Mutants of a minibinder against a SAF domain-containing protein

The target is a SAF domain-containing protein from Cellulomonas.

Target sequence: MARGVGQRPHAVVVLARDVPYGATLTEQDLTVGDVALDPTIESIPAEQLEGLVGQVAGATLVVGSVLAPAQVGPAGPPLAGEVLVPLPLEPARMPAGGLTAGDRLLVVDTPAAQAEPPKETPVTLEASVARVGAPDLNGVVVVDLVAAAEDGPALAARAATGRFALVVLPAGEER

Binder sequence, the first baseline: SSLDEENLKIFIKMIWYYAYRLDAAKDRDEKRAIFKDMVKEIKKEIKDERERNFYYQNAINFAGSYLPGSEAREILEEVIQ

A model of the two together, with the target as the first chain:
């Protein structure tokens, strides 16, 4: 390497392919890159690559990016402070584009039969998709949702009654 | 990028209101007319074109419990052409 850019290159772990939120890392997901990084940039030395196999992505990981230690961990969702709530979806309720791990959703309350119109904005609960199960014999798919632990009971109640609608939020950084 | 907070509130209210109307509908023709009203309301109330397209897609997804997806998409196309 003839080009000096102020930092010396060293070998770090880089994503070899996209890895969705909640997925377990495999050897094929990871590779080594020689990069010159500012010392304040979090990275993982290449010699630690094998120890990452079997860890779980705590974020959606993009091919070609440098893996940071905060982006992986030993446990998948639900993490501390979270709960996992299964949501059975009939085929008619599945968004046309489907759902995939890492999708962000609002679970919007819908009225019971003969309900009074609401006076205020309906209750919503934010959740993320941890995984999408295979369809059963009736086409029902169980989607495992992750939510803040305090929202778990309300989310489970909606799953039980079926009185909800899903809004798929845009891919992005905020809530 | 994030959604406009006011537009999101408008759409959440639409979900509740139109679920209420669709649940009360007696037949498919009423369901089609109600969904058409919803799409027209999105077009009227949500000014930003990029956000409108996002809410149209979510409205199609929502309507799946009430109408075949092909019918919902046809209605959307009639309103937005």
């Amino acid at each position: 390497m003839a080009r000096g850019v102020g930092q010396r290159p060293h070998a770090v772990v880089v994503l070899a392919r996209d890895v969705p939120y909640g997925a377990t890392l495999t050897e094929q997901d990871l590779t080594v890159g020689d990069v010159a990084l500012d010392p304040t940039i979090e990275s993982i030395p290449a010699e630690q690559l094998e120890g990452l196999v079997g860890q779980v992505a705590g974020a959606t990981l993009v091919v070609g990016s440098v893996l940071a230690p905060a982006q992986v961990g030993p446990a998948g969702p639900p993490l501390a402070g979270e709960v996992l709530v299964p949501l059975p979806l009939e085929p008619a309720r599945m968004p046309a584009g489907g759902l995939t791990a890492g999708d962000r959703l609002l679970v919007v309350d819908t009225p019971a039969a003969q309900a009074e119109p609401p006076k205020e904005t309906p209750v919503t609960l934010e959740a993320s998709v941890a995984r999408v199960g295979a369809p059963d014999l009736n086409g029902v798919v169980v989607v495992d949702l992750v939510a803040a632990a305090e929202d778990g009971p309300a989310l489970a109640a909606r799953a039980a009654t079926g009185r909800f609608a899903l809004v798929v939020l845009p891919a992005g950084e905020e809530r | 990028s994030s959604l406009d907070e006011e537009n999101l509130k408008i759409f959440i209210k639409m979900i509740w209101y139109y679920a209420y109307r669709l649940d009360a509908a007696k037949d498919r023709d009423e369901k089609r007319a109600i969904f058409k009203d919803m799409v027209k309301e999105i077009k009227k109330e949500i000014k930003d074109e990029r956000e409108r397209n996002f809410y149209y897609q979510n409205a199609i997804n929502f309507a799946g419990s009430y109408l075949p997806g092909s019918e919902a998409r046809e209605i959307l196309e009639e309103v937005i052409q």

Every structure and every change in binding described here is computed, not measured.

1. Problem: In the binder's N-terminal loop, L3 packs against the target's P170. On helix 1, D23 only grazes P111. The first mutant carries L3→V/D23→W. Does a smaller apolar residue plus a large aromatic one help?
Solution: Predicted affinity falls steeply, and the baseline stays. V3 still meets P170, W23 reaches the target's A113, I15 gains A165 and S65 gains an H-bond to R93, while K13 loses T121. These contacts do not explain so large a drop, and the two replacements cannot be separated.

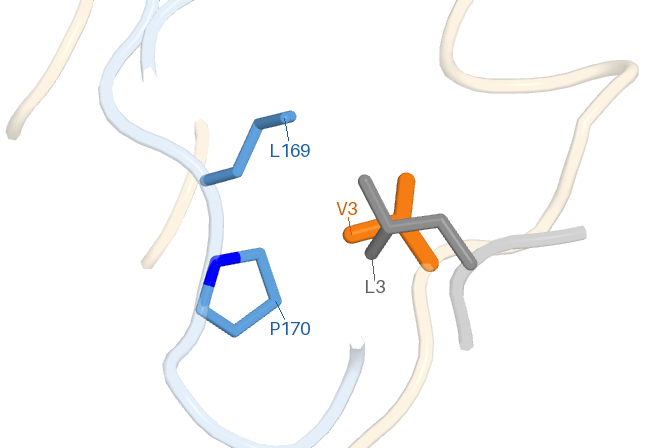
Close-up of L3→V with target residues L169 and P170; the old side chain is gray, the new one orange and the target blue. The close-ups each come from a single predicted structure, whose polar contacts are dashed; a bond that most other predictions lack is treated as absent in the text.

2. Problem: F54 and F62 both sit on helix 3. F54 covers the target's V168, L169 and P170, and F62 packs on A165. What happens with F54→D/F62→Y, which brings a charge to one site and a hydroxyl to the other?
Solution: The mutant is expected to reduce affinity greatly, so the baseline is unchanged. The model does not place the mutant reliably, so its contacts cannot be read. A likely reason is that a charged D54 suits an apolar patch poorly; the share due to Y62 is unknown.

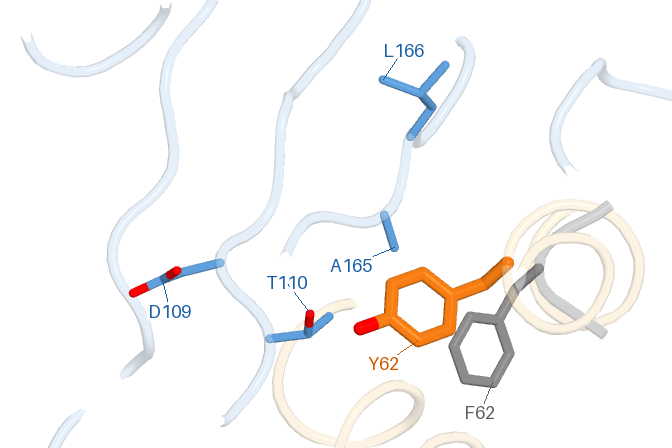
Close-up of F62→Y, laid onto the earlier design's pose, with target residues D109, T110, A165 and L166.

3. Problem: N58, on helix 3, packs on the target's V167 and H-bonds to the backbone of V168. S2, in the loop, has no steady contact. The mutant is S2→Q/N58→D. Can an acid stand in for the amide?
Solution: Predicted affinity falls, though less than in the first two mutants, and the baseline holds. D58 keeps both contacts in the model, and Q2 finds none. The contact pattern therefore gives no reason; perhaps the added negative charge is costly here.

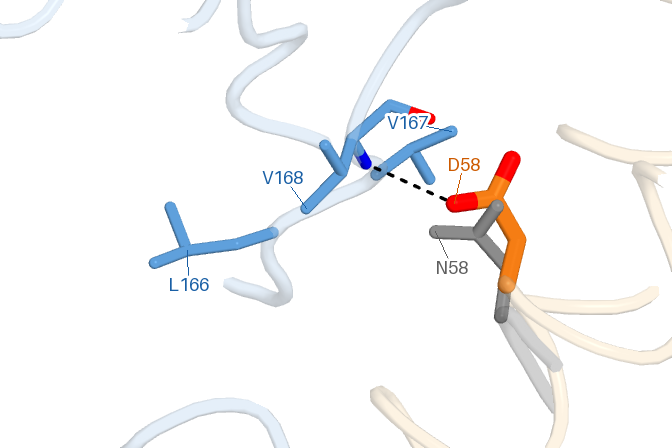
Close-up of N58→D with target residues L166, V167 and V168.

4. Problem: On helix 1, K13 packs on the target's T121; on helix 3, F62 packs on A165. Consider K13→R/F62→E, which keeps one positive charge and puts a negative one in place of an aromatic ring. Which way does affinity go?
Solution: Down, and by a large predicted margin; the baseline remains. R13 keeps T121 and adds an H-bond to it, while E62 touches A165 and H-bonds to the backbone of L166. More polar contacts do not rescue the mutant, possibly because a charge at 62 is poorly matched to apolar A165.

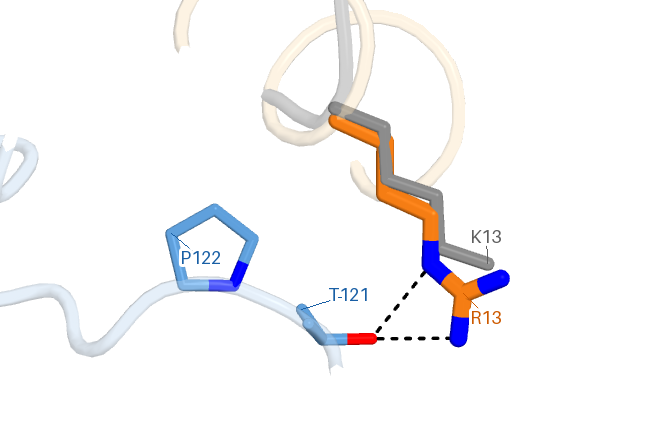
Close-up of K13→R with target residues T121 and P122.

5. Problem: I12, on helix 1, packs on the target's V108, T121, P122 and T124. G64, on helix 3, merely brushes A92. The mutant I12→V/G64→Q trims one side chain and creates another. Is that a good exchange?
Solution: It is expected to enhance affinity, and this mutant becomes the baseline. V12 keeps V108, P122 and T124 but gives up T121. Q64 H-bonds to the backbone of A92 and M94. The new polar contacts may account for the gain, but the two replacements were not tested apart.

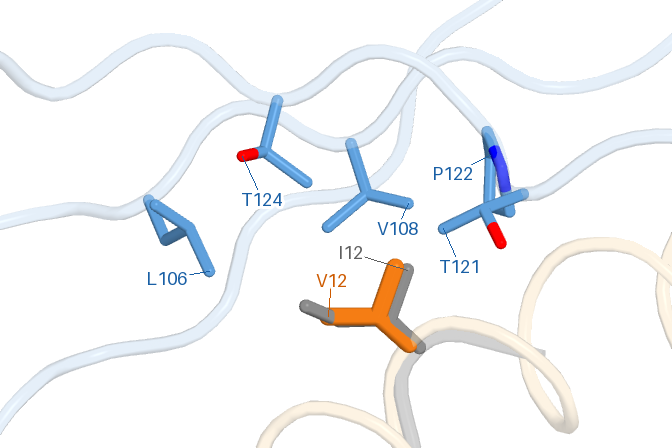
Close-up of I12→V with target residues L106, V108, T121, P122 and T124.

6. Problem: I15 packs on the target's V108 from helix 1, while its neighbor Y17 has no steady contact. Now take I15→Y/Y17→L. Does a larger, partly polar residue at 15 earn its space?
Solution: Predicted affinity drops far below the baseline, which stands. Yet the contacts grow: Y15 packs on V108, A165, L166 and V167 and H-bonds to the backbone of L166, L17 reaches P118, and F54 gains V167. The contact list does not explain the loss, and it is a warning against judging a mutant by contacts alone.

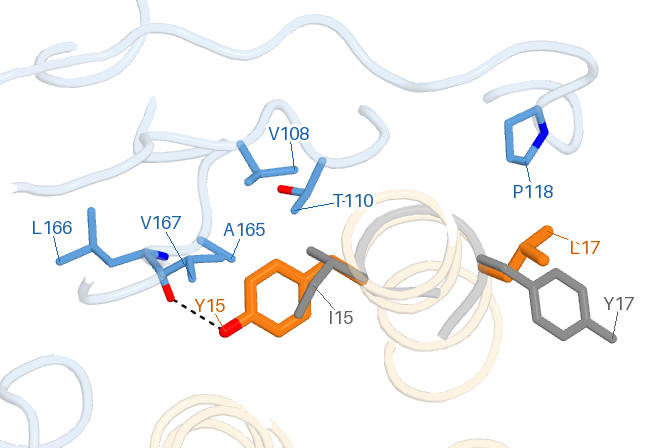
Close-up of I15→Y and Y17→L with target residues V108, T110, P118, A165, L166 and V167.

7. Problem: In the current baseline, L3 packs on the target's P170 and E173, and N58 still packs on V167 and H-bonds to the backbone of V168. What does L3→E/N58→S do to these two anchors?
Solution: A large fall in affinity is predicted, and the baseline is kept. E3 has no steady contact, and S58 only grazes V167, without the H-bond. Serine is probably too short to do asparagine's work, and E3 brings a negative charge near the target's E173. Either could contribute.

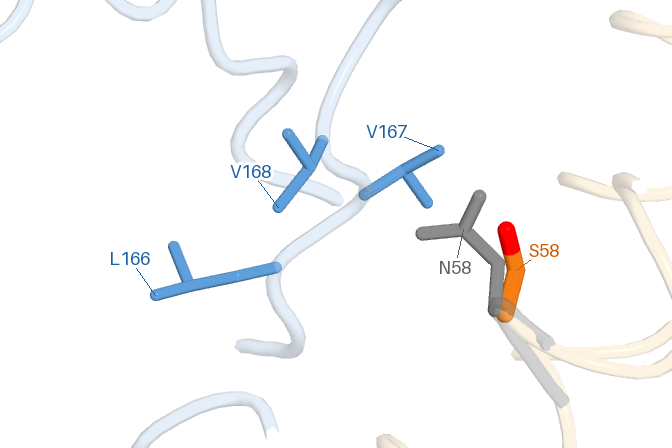
Close-up of N58→S with target residues L166, V167 and V168.

8. Problem: Two apolar residues of helix 1, L8 on the target's L106 and F11 on V167, become smaller or more flexible in L8→A/F11→M. Can the helix spare them?
Solution: Apparently not both at once: the mutant is expected to reduce affinity greatly, and the baseline does not move. Its placement is too uncertain for contacts to be read. Lost apolar surface is the likely cause, though which position matters more stays open.

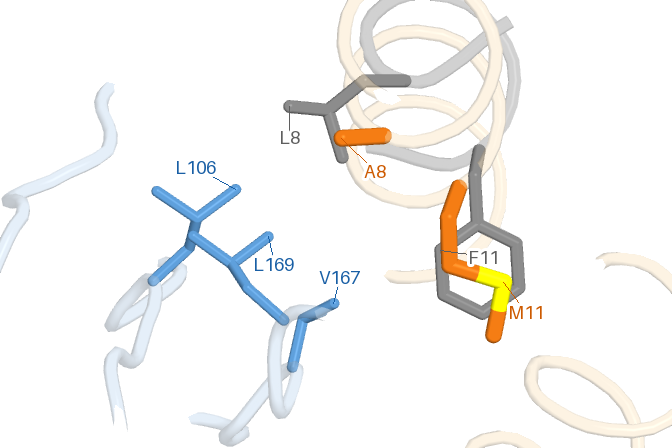
Close-up of L8→A and F11→M with target residues L106, V167 and L169.

9. Problem: Y20, on helix 1, packs on the target's P111. R52, on helix 3, has no steady contact. In the mutant Y20→W/R52→Q, what might a larger aromatic do beside a proline-rich loop?
Solution: Predicted affinity rises, and the mutant is the new baseline. W20 packs on P111, Q114, E116, P117 and P118 and H-bonds to the backbone of Q114 and E116. W16 also gains an H-bond to the backbone of E120, while K13 loses T121. Q52 touches nothing steadily, so the wider aromatic surface at 20 is the likelier source of the gain.

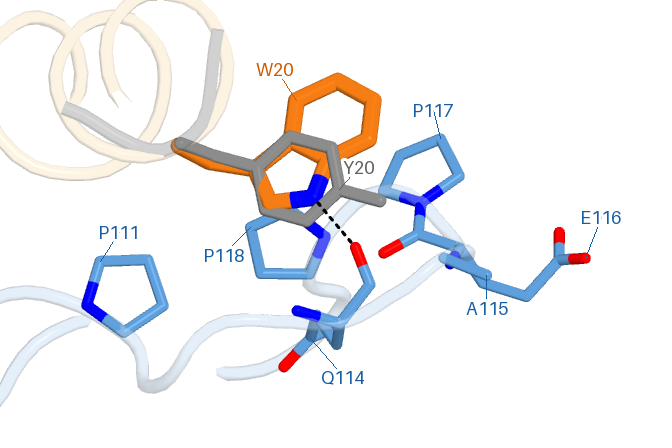
Close-up of Y20→W with target residues P111, Q114, A115, E116, P117 and P118.

10. Problem: V12 packs on the target's V108, P122 and T124, and A19, also on helix 1, packs on T110. The mutant V12→I/A19→L enlarges both. Is there room?
Solution: Predicted affinity falls a long way, and the baseline persists. The model gives no dependable placement, so contacts are silent. Excess bulk is a reasonable guess, most of all at 19, since isoleucine was already present at 12 in the starting design.

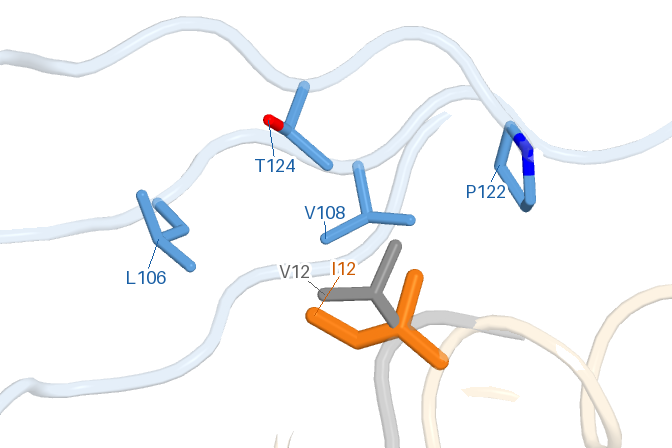
Close-up of V12→I with target residues L106, V108, P122 and T124.

11. Problem: F54 now packs on the target's V167, V168, L169 and P170, and S1, in the loop, lightly touches P170 and A171. Does S1→E/F54→I, which swaps a ring for a branched apolar chain, matter?
Solution: Hardly: predicted affinity is about level, so the baseline is retained. I54 only grazes V168 and P170, E1 touches what S1 did, and W20 loses Q114. Staying apolar may be what makes the change at 54 tolerable.

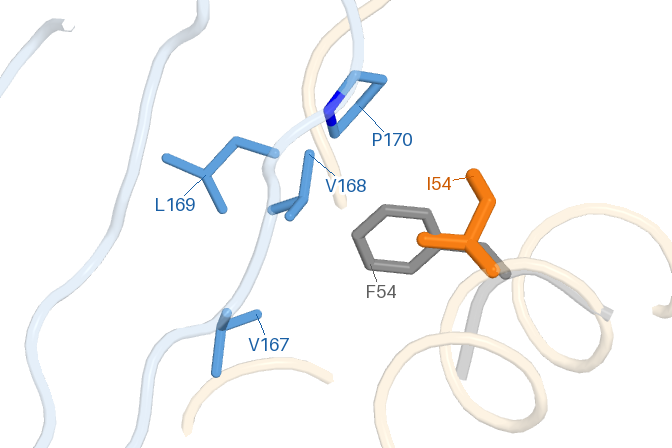
Close-up of F54→I with target residues V167, V168, L169 and P170.

12. Problem: Position 54 changes again, alongside N61, which packs on the target's P95 and H-bonds to the backbone of A96. F54 has the four contacts just described. How does F54→H/N61→Q fare?
Solution: It is expected to reduce affinity, and the baseline stays in place. H54 H-bonds to the backbone of V168 but packs only on L169; Q61 keeps both of N61's contacts. The smaller, more polar ring probably covers the apolar patch less well.

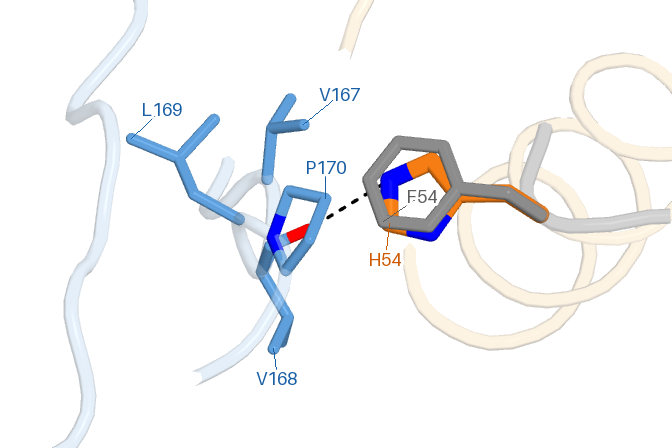
Close-up of F54→H with target residues V167, V168, L169 and P170.

13. Problem: On helix 1, F11 packs on the target's V167 and A19 on T110. The mutant F11→L/A19→Q removes a ring and adds a longer polar chain. Which way now?
Solution: Sharply down in predicted affinity; the baseline survives. L11 and Q19 keep their partners, and L8 gains L169. Elsewhere, I15 loses V108, W16 loses its H-bond to E120 and F62 loses A165. The damage thus appears at neighbors, perhaps through a slight shift of the binder.

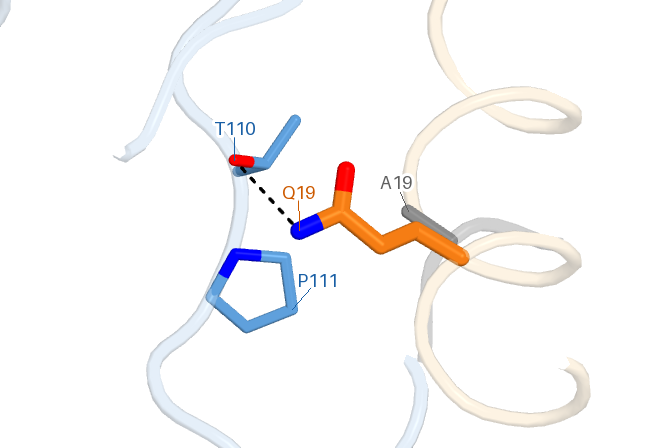
Close-up of A19→Q with target residues T110 and P111.

14. Problem: A19 packs on the target's T110; N58 packs on V167 and H-bonds to the backbone of V168. With A19→G/N58→F, one side chain vanishes and a polar one becomes a large apolar ring. What follows?
Solution: A large loss of affinity is predicted, and the baseline is not replaced. No trustworthy placement emerges, so contacts cannot be compared. F58 cannot make N58's side-chain H-bond, which is a plausible part of the cost; glycine's part is unresolved.

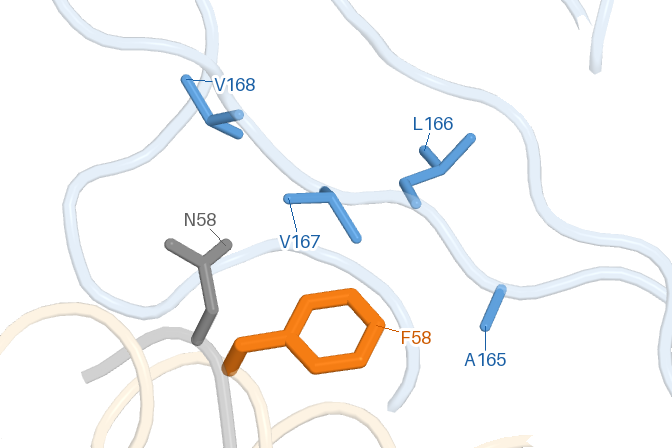
Close-up of N58→F with target residues A165, L166, V167 and V168.

15. Problem: W16, on helix 1, packs on the target's D109, T110, P111, P118 and P122 and H-bonds to the backbone of E120. G69, on helix 4, has no steady contact. Does W16→Y/G69→L gain or lose?
Solution: It gains: predicted affinity rises, and this mutant becomes the baseline. Y16 keeps all five packing partners, adds E120 and H-bonds to it. L69 packs on A96, while W20 loses its H-bond to the backbone of E116. Tyrosine's mix of ring and hydroxyl seems to suit this site, but L69 may share the credit.

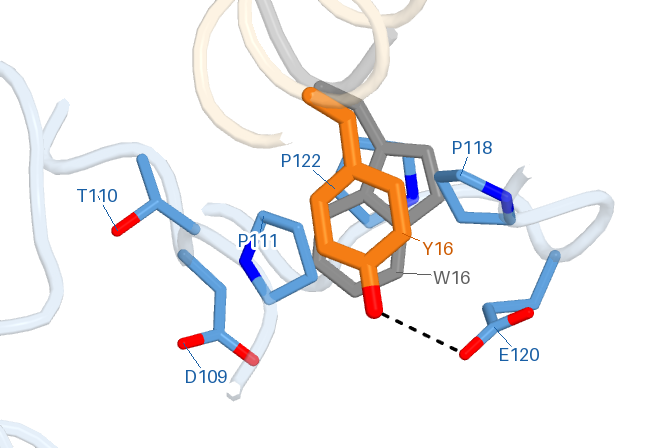
Close-up of W16→Y with target residues D109, T110, P111, P118, E120 and P122.

16. Problem: F54 still packs on the target's V167, V168, L169 and P170, and R73, on helix 4, grazes A96. Does F54→Y/R73→L improve on this?
Solution: Predicted affinity is essentially unchanged, and the baseline stays. Y54 packs on V168, L169 and P170 and H-bonds to the backbone of V168 and L169, whereas L73 has no steady contact. The added H-bonds may simply offset the lost contact with V167.

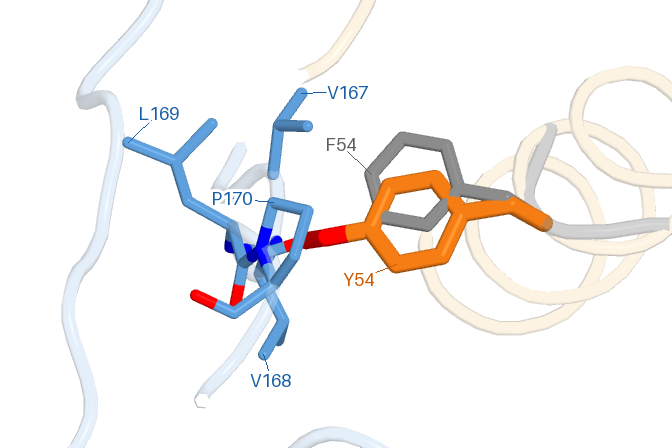
Close-up of F54→Y with target residues V167, V168, L169 and P170.

The best design overall is therefore the W16→Y/G69→L mutant, which also carries I12→V, G64→Q, Y20→W and R52→Q. Its predicted affinity is far above that of the starting design.

Final binder sequence: SSLDEENLKIFVKMIYYYAWRLDAAKDRDEKRAIFKDMVKEIKKEIKDEREQNFYYQNAINFAQSYLPLSEAREILEEVIQ

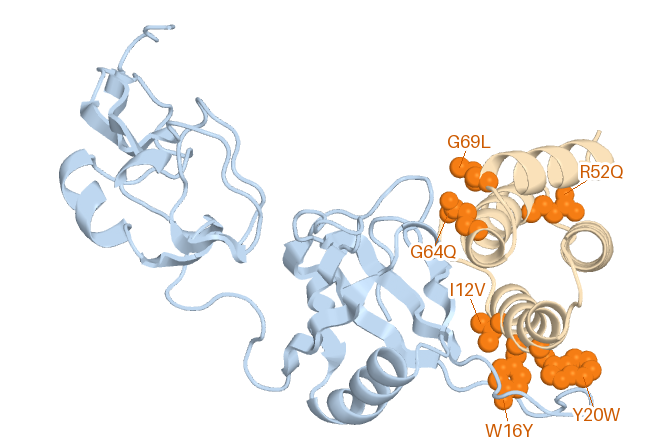
The whole final complex, with the target pale blue, the binder pale orange and the side chains that differ from the start as orange spheres.

What does this target want from a binder? The predictions favor an apolar face on helix 1, with L8, F11, V12 and I15 against the target's L106, V108 and V167; every mutant that altered 8, 11 or 15 fell far, though always with a second replacement. Beside the loops around P111 and P118, they favor aromatics that can also H-bond: Y at 16 and W at 20. A19, against T110, is best left alone, as G, L and Q all came in losing pairs.

On helix 3, position 54 wants a large apolar or aromatic side chain: F, I and Y come out about level, while mutants with H or D fall. N58 is best kept for its packing and H-bond, since mutants with D, S or F all lose. F62 should stay apolar, as mutants with Y or E fall far. Q64, which H-bonds to the target's backbone, and L69, near A96, arrived in winning pairs and are reasonable to keep. The main thing to avoid is charge against the apolar strand from A165 to V168, and the main caution is that added contacts alone do not promise higher predicted affinity.